# Fitting a minibinder to the strands and loops of a bacterial acyl carrier protein

This site on a bacterial acyl carrier protein posed a mixed chemical problem. Its strands presented lysines, a histidine and backbone groups able to form hydrogen bonds, while its loops offered methionine, proline and tyrosine. A binder had to cover the nonpolar surfaces without burying polar groups that had no partner.

Target sequence: MSKKIFKTIELHGSKSGEISLCNLSNPYGIGSSDILSIGVALKKESGIDWKVHIPYENLKDLITALQEIEKNNT

Starting minibinder, 80 residues: MSAKEVIRESRKLFTGLIEFYAKKGDFRAARTAAEILEAVEREDTDKIYLILLTANIDEEESKPVYEAAYQARELLKAAQ

The two are predicted to dock like this:
Amino acid sequence: MSKKIFKTIELHGSKSGEISLCNLSNPYGIGSSDILSIGVALKKESGIDWKVHIPYENLKDLITALQEIEKNNT
Amino acid sequence: MSAKEVIRESRKLFTGLIEFYAKKGDFRAARTAAEILEAVEREDTDKIYLILLTANIDEEESKPVYEAAYQARELLKAAQ
């Protein structure tokens, strides 16, 4: 497995926290498809406290939903 | 492989992983291996997928548990 960080975003309301967006290659061993990992850390230096994997097949629908949420709530 | 053969092989593998991690004091990894085995016994490929999607595989030593879970899920899917 290998991890490539696309982006980190400052976690609002924390002193040093972040939201991370990464590609994981072979996340479950050789032959497993690449997957998006979204992680949250309250302290960047302490590592990820929580994360979820999102199949790339879901990415377009997720982006659309998030754009609607932003429009309607900000 | 038939689903029964997958389950039989998975019992051997996950029982070994449970014992290995329990001896090391990594009770979270041992518990996770037990939850995966339980799902394999029921042929519950969706439960295995949920465990994989929420795995914190960056951290650990518990990586063999998730790799074994992935392989078991693939074999069960092929048997269905």
């Amino acid at each position: 497995m290998s991890k490539k960080i696309f982006k980190t975003i400052e976690l609002h309301g924390s002193k040093s926290g972040e939201i991370s967006l990464c590609n994981l290659s072979n996340p479950y061993g050789i032959g497993s498809s690449d997957i998006l990992s979204i992680g949250v850390a309250l302290k960047k230096e302490s590592g990820i406290d929580w994360k979820v994997h999102i199949p790339y097949e879901n990415l377009k629908d997720l982006i659309t939903a998030l754009q609607e949420i932003e429009k309607n709530n900000t | 492989m038939s689903a029964k053969e997958v389950i039989r092989e998975s019992r051997k593998l996950f029982t070994g992983l449970i014992e290995f991690y329990a001896k090391k004091g990594d009770f979270r990894a041992a518990r996770t291996a037990a939850e995966i085995l339980e799902a394999v016994e029921r042929e519950d490929t969706d439960k295995i997928y949920l465990i994989l999607l929420t795995a914190n595989i960056d951290e650990e030593e518990s990586k063999p548990v998730y790799e074994a879970a992935y392989q078991a899920r693939e074999l069960l899917k092929a048997a269905q």

The complexes described here were modeled, so both the structures and the binding outcomes are predictions, not measurements. Each candidate was made from the best design so far and compared with it.

## 1. Alanine in place of Lys63

The binder's Lys63, in helix 4, rested against target Met1. With alanine there, the candidate was predicted to bind about as tightly as the start, and the edit was not kept. Ala63 had no steady contact, suggesting that the lysine gave little net benefit in this setting.

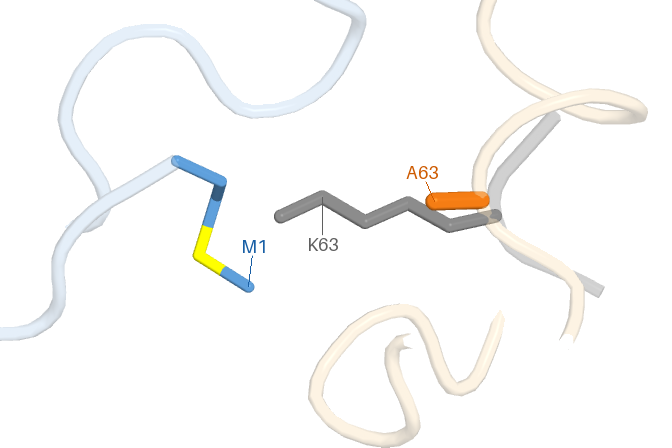
Alanine (orange) in place of binder Lys63 (gray), with target Met1 in blue. Only one of the repeated predictions is pictured each time, with dashes for its possible hydrogen bonds; the text goes by what most predictions agree on, which may be fewer bonds.

## 2. Glutamine in place of Ile57

Ile57, in the binder's loop between helices 3 and 4, touched target Met1, Pro27, Tyr28 and His53. Glutamine left predicted binding essentially unchanged, so the start remained the best design so far. Gln57 lost the target's Met1 and Pro27 but hydrogen-bonded to its Lys51 and His53. Polar contacts may have compensated for the lost packing.

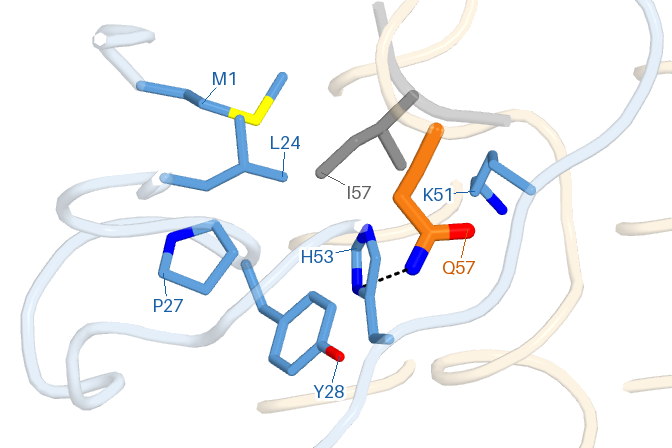
Glutamine in place of binder Ile57, with target Met1, Pro27, Tyr28, Lys51 and His53.

## 3. Glycine in place of Tyr70

On binder helix 4, Tyr70 lay against target Tyr28 and Ser32. The glycine candidate was predicted to bind far more tightly and became the best design so far.

Gly70 only grazed target Tyr28, and binder Leu52 and Glu67 each lost an interaction with that residue. However, binder Asn56 now met target Trp50 and hydrogen-bonded to the backbone of target Lys51, while binder Glu59 formed a salt bridge with target Lys3. Removing the ring probably let the loop settle against the target's strands.

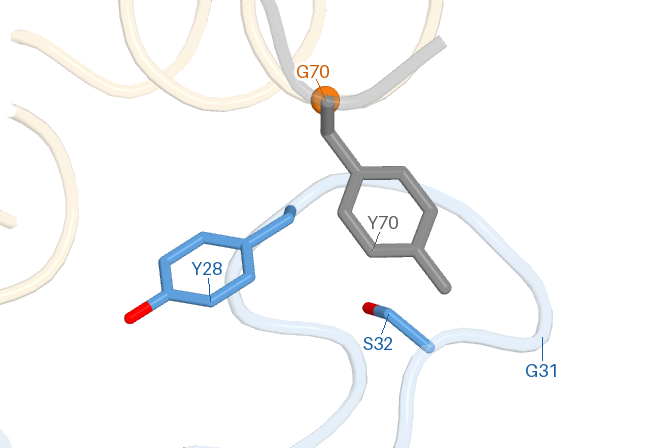
Glycine in place of binder Tyr70, with target Tyr28, Gly31 and Ser32.

## 4. Tyrosine in place of Ala55

The backbone of Ala55, in the binder's loop, hydrogen-bonded to target Lys51. With tyrosine, the binder was predicted to bind far more weakly, so alanine stayed. No reliable bound arrangement emerged, leaving no contacts to interpret. The loop may simply have lacked room for a large ring.

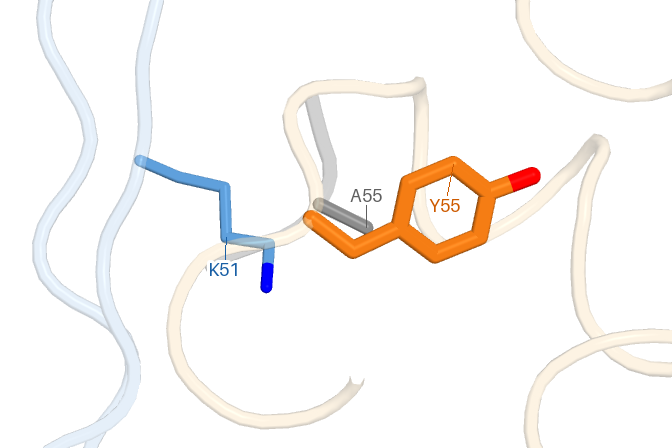
Tyrosine in place of binder Ala55, with target Lys51.

## 5. Proline in place of Ile57

In the best design so far, binder Ile57 also hydrogen-bonded to target Lys51 through its backbone. Proline gave a candidate predicted to bind much more weakly, and it was dropped. Pro57 made no lasting contact, and binder Glu59 lost its hold on target Lys51. Proline lacks an amide hydrogen and restricts backbone angles, so it likely distorted the loop.

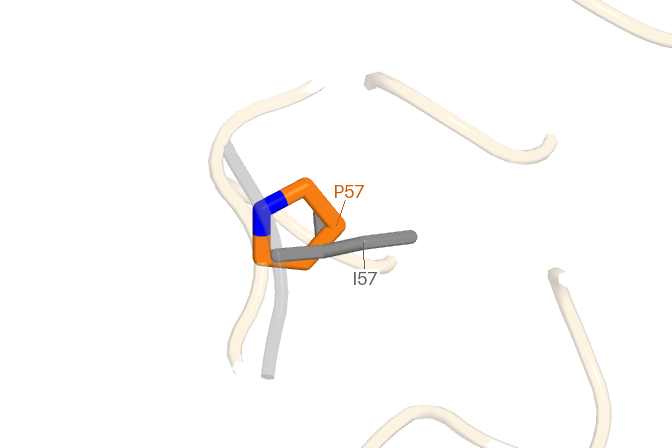
Proline in place of binder Ile57, with no target residue near enough to show.

## 6. Methionine in place of Tyr49

Tyr49, in binder helix 3, only brushed target Tyr28 and Pro55. The methionine candidate was predicted to bind more weakly and was set aside. Met49 kept just the faint contact with target Tyr28, and binder Asn56 switched its hydrogen bond from the backbone of target Lys51 to that of Asp49. The tyrosine may have helped position the interface indirectly.

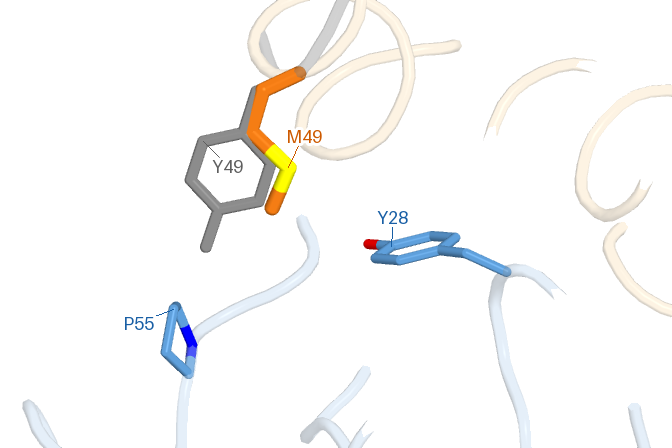
Methionine in place of binder Tyr49, with target Tyr28 and Pro55.

## 7. Phenylalanine in place of Gly70

The binder's Gly70 scarcely reached target Tyr28. With phenylalanine there, the design was predicted to bind far more weakly, and glycine was retained.

The ring pressed against target Tyr28, Gly31 and Ser32, and the binder shifted. Binder Ala55 and Asn56 lost their hydrogen bonds to target Lys51, and Asn56 left target Trp50. As with the original tyrosine, an aromatic ring here seemed to gain local contact at the loop's expense.

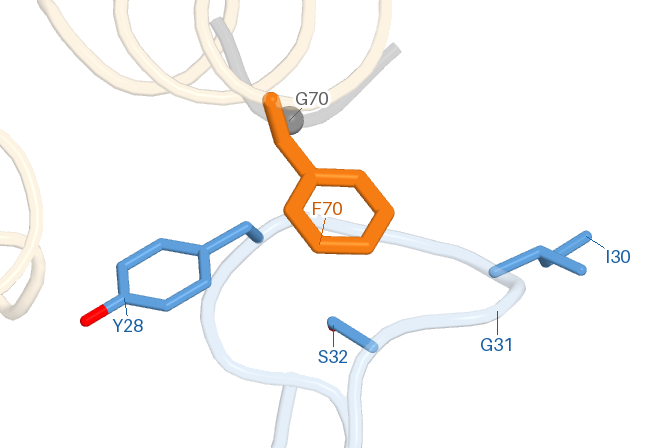
Phenylalanine in place of binder Gly70, with target Tyr28, Ile30, Gly31 and Ser32.

## 8. Phenylalanine in place of Leu52

Leu52, in binder helix 3, leaned on target Tyr28 and made a backbone hydrogen bond to target His53. This candidate was predicted to bind much more weakly and was discarded. Phe52 reached further, touching target Pro27, Tyr28, Ile35 and His53, while binder Glu59 lost its salt bridge to target Lys51. Crowding was a plausible cause, though the contacts did not establish it.

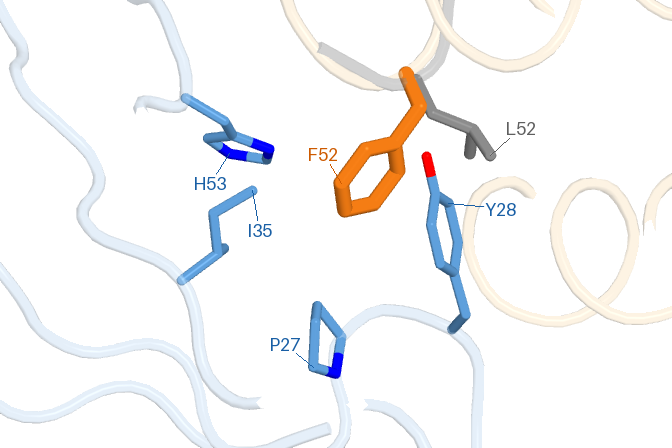
Phenylalanine in place of binder Leu52, with target Pro27, Tyr28, Ile35 and His53.

## 9. Arginine in place of Tyr66

From binder helix 4, Tyr66 nestled among target Met1, Tyr28 and His53 and hydrogen-bonded to target Lys51. The arginine version was predicted to bind more weakly, so tyrosine remained. Arg66 bonded only to the backbone of target Pro27, and binder Glu59 lost its salt bridges. Losing the ring's packing probably mattered, and a positive charge near the target's lysines may have been unwelcome.

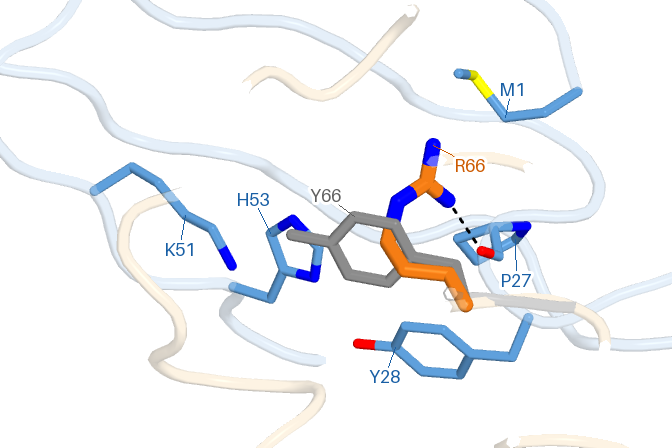
Arginine in place of binder Tyr66, with target Met1, Pro27, Tyr28, Lys51 and His53.

## 10. Tryptophan in place of Tyr49

Binder Tyr49 had only glancing contact with target Tyr28 and Pro55. Carrying tryptophan, the candidate was predicted to bind more weakly and was not kept. Trp49 sat against target Tyr28, and binder Leu53 reached target Pro55. As with methionine, though, binder Asn56 traded the backbone of target Lys51 for that of Asp49, hinting that both replacements nudged the loop.

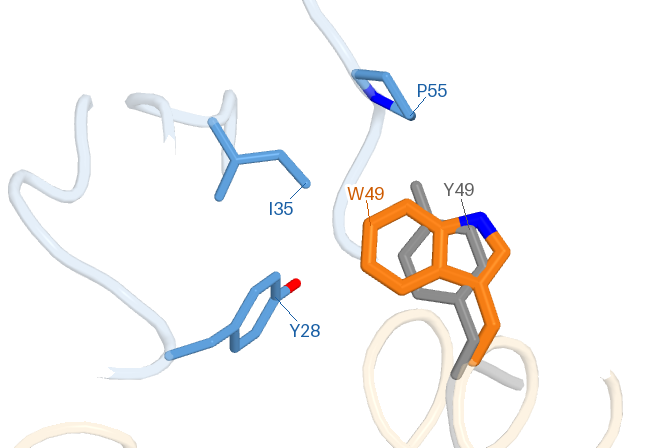
Tryptophan in place of binder Tyr49, with target Tyr28, Ile35 and Pro55.

## 11. Glutamate in place of Tyr66

This edit replaced the binder ring that contacted target Met1, Tyr28, Lys51 and His53. The resulting design was predicted to bind far more weakly and was dropped. Glu66 formed a salt bridge with target Lys51, but the ring's packing vanished and binder Glu59 lost its own bridge to that lysine. The new carboxylate may have competed for a partner already in use.

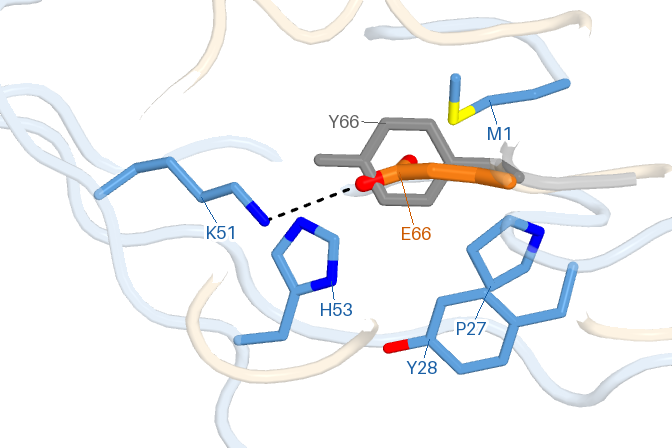
Glutamate in place of binder Tyr66, with target Met1, Pro27, Tyr28, Lys51 and His53.

## 12. Histidine in place of Glu59

Glu59, in the binder's loop, formed salt bridges with target Lys3 and Lys51, hydrogen-bonded to target Ser37 and His53, and lay against target Met1 and Leu24. With histidine, the binder was predicted to bind more weakly, so glutamate stayed. His59 preserved the packing but none of those polar interactions. The carboxylate's charge and ability to accept hydrogen bonds likely suited this lysine-bearing patch.

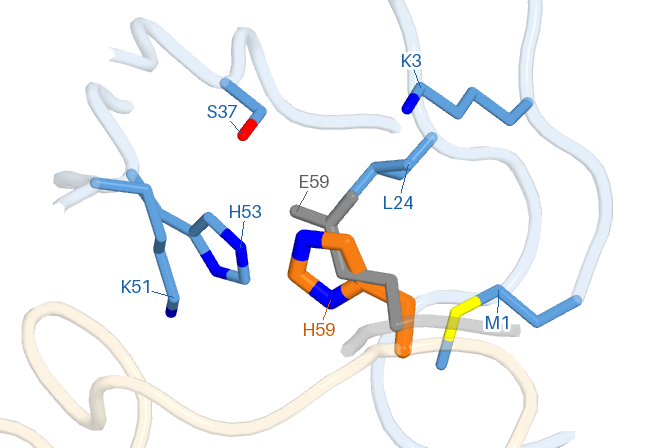
Histidine in place of binder Glu59, with target Met1, Lys3, Leu24, Ser37, Lys51 and His53.

## 13. Alanine in place of Leu52

The binder's Leu52 touched target Tyr28, with its backbone bonded to target His53. The alanine candidate was predicted to bind about equally well, and leucine was retained. Ala52 still met target Tyr28, and its backbone now bonded to target Lys51. Binder Glu59 lost its bridge to that lysine here too, so bulk seemed a better explanation for phenylalanine's penalty than the lost bridge.

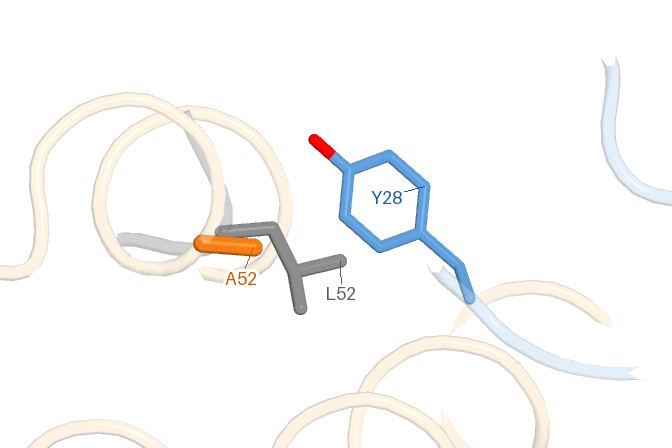
Alanine in place of binder Leu52, with target Tyr28.

## 14. Glycine in place of Ala69

Ala69, in binder helix 4, had no consistent contact with the target. With glycine, the candidate was predicted to bind more tightly and became the best design so far. Gly69 made no steady contact either, so the contacts did not explain the gain. A subtle adjustment of the helix was one possibility.

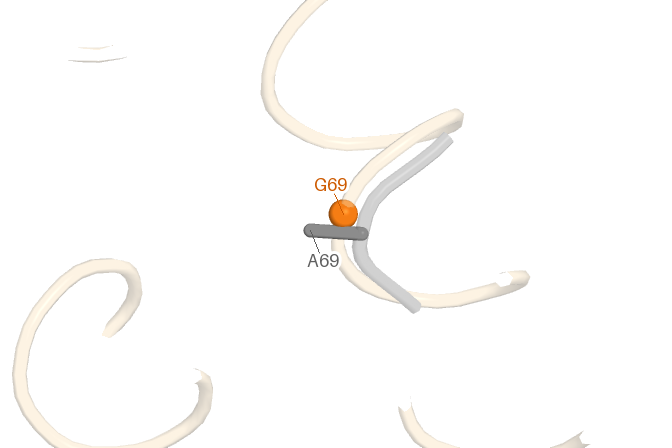
Glycine in place of binder Ala69, with no target residue near enough to show.

## 15. Alanine in place of Lys63

In the binder now carrying Gly69 and Gly70, Lys63 touched target Met1 and hydrogen-bonded to its backbone. This time the alanine candidate was predicted to bind more tightly, and the edit was carried forward. Ala63 only skimmed target Met1. Removing a positive charge near the target's lysines may have helped once the loop had settled, which would fit the same edit being neutral in candidate 1.

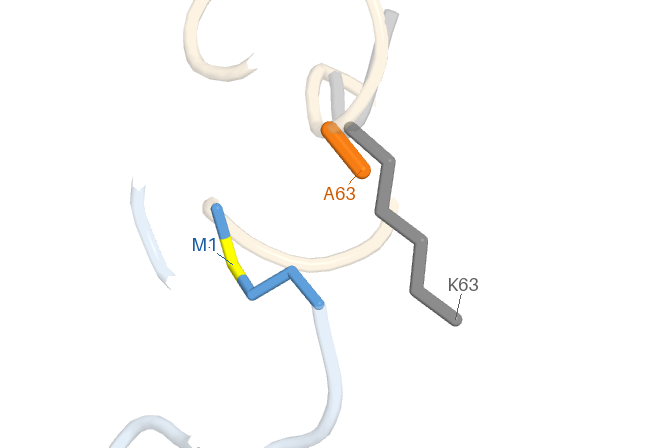
Alanine in place of binder Lys63, with target Met1.

## 16. Phenylalanine in place of Tyr66

Binder Tyr66 still met target Met1, Tyr28 and His53 and hydrogen-bonded to target Lys51. Predicted binding hardly changed with phenylalanine, and tyrosine stayed. Phe66 kept the packing without the hydrogen bond, while some loop contacts rearranged. Alongside the arginine and glutamate results, this suggested that the ring mattered more than its hydroxyl.

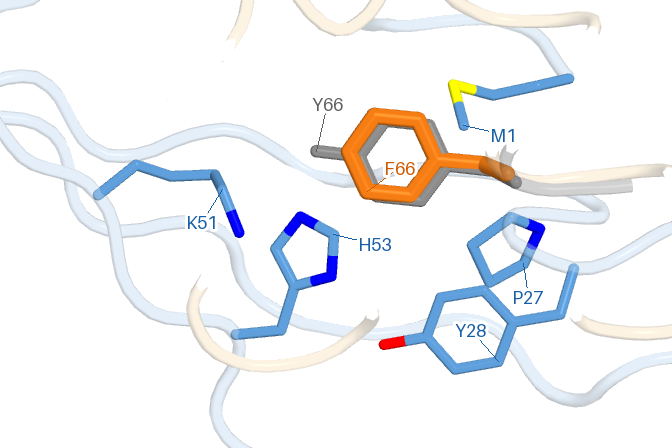
Phenylalanine in place of binder Tyr66, with target Met1, Pro27, Tyr28, Lys51 and His53.

## 17. Glutamate in place of Leu53

Leu53, in binder helix 3, rested on target His53, and their backbones were hydrogen-bonded. The glutamate candidate was predicted to bind far more weakly and was set aside. Glu53 retained these interactions, so lost contacts did not account for the drop. Partly burying a carboxylate where leucine had been may have cost too much hydration.

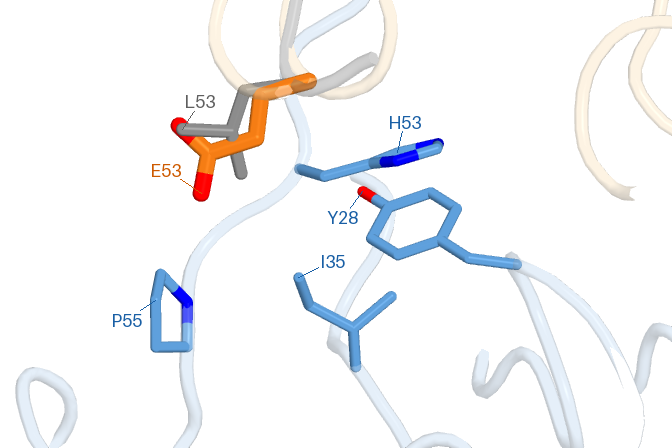
Glutamate in place of binder Leu53, with target Tyr28, Ile35, His53 and Pro55.

## 18. Histidine in place of Ile51

Ile51, also in binder helix 3, made no persistent target contact. The histidine version was predicted to bind about as tightly and was not adopted. His51 likewise stayed off the target, which probably explained the tolerance. A new hydrogen bond from binder Arg28 to the backbone of target Ile48 brought no evident benefit.

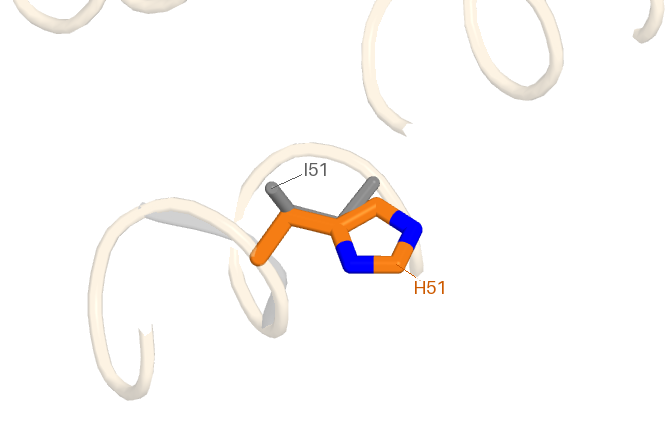
Histidine in place of binder Ile51, with no target residue near enough to show.

## 19. Asparagine in place of Leu53

The binder's Leu53 engaged target His53 through packing and backbone pairing. With asparagine, the design was predicted to bind much more weakly, so leucine remained. Asn53 kept those interactions and added hydrogen bonds to target Tyr28 and the backbone of target His53. As with glutamate, the likely lesson was that a polar group could not replace nonpolar surface here.

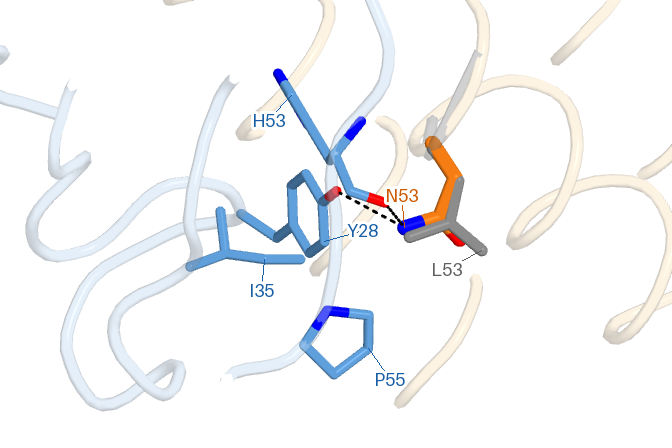
Asparagine in place of binder Leu53, with target Tyr28, Ile35, His53 and Pro55.

## The best design and what the predictions favored

Candidate 15 was the best overall, with alanine in place of Lys63 and glycine in place of both Ala69 and Tyr70. It was predicted to bind far more tightly than the start, and its interface was modeled with confidence.

Final sequence: MSAKEVIRESRKLFTGLIEFYAKKGDFRAARTAAEILEAVEREDTDKIYLILLTANIDEEESAPVYEAGGQARELLKAAQ

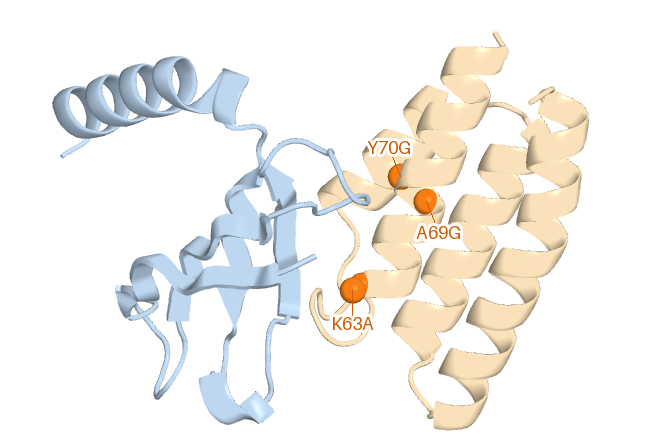
The final complex, with the target pale blue, the binder pale orange and the side chains that differ from the start as orange spheres.

The predictions favored a binder whose helix 3 and following loop lay close against the target's strands. The backbones of binder Leu52 and Leu53 bonded to target His53, while binder Ala55, Asn56 and Ile57 bonded to target Lys51. Around that framework, the binder did best with nonpolar leucine at 53, glutamate at 59 facing target Lys3 and Lys51, and tyrosine or phenylalanine at 66 against target Met1, Tyr28 and His53. Tyrosine was preferred at binder position 49, leucine or alanine at 52, glycine at 69 and 70, and, with those glycines present, alanine at 63.

The predictions argued against aromatic bulk at binder positions 52, 55 and 70, proline at 57, polar side chains at 53, histidine at 59 and charged side chains at 66. Extra local contact was a poor trade whenever it came with a loosened loop.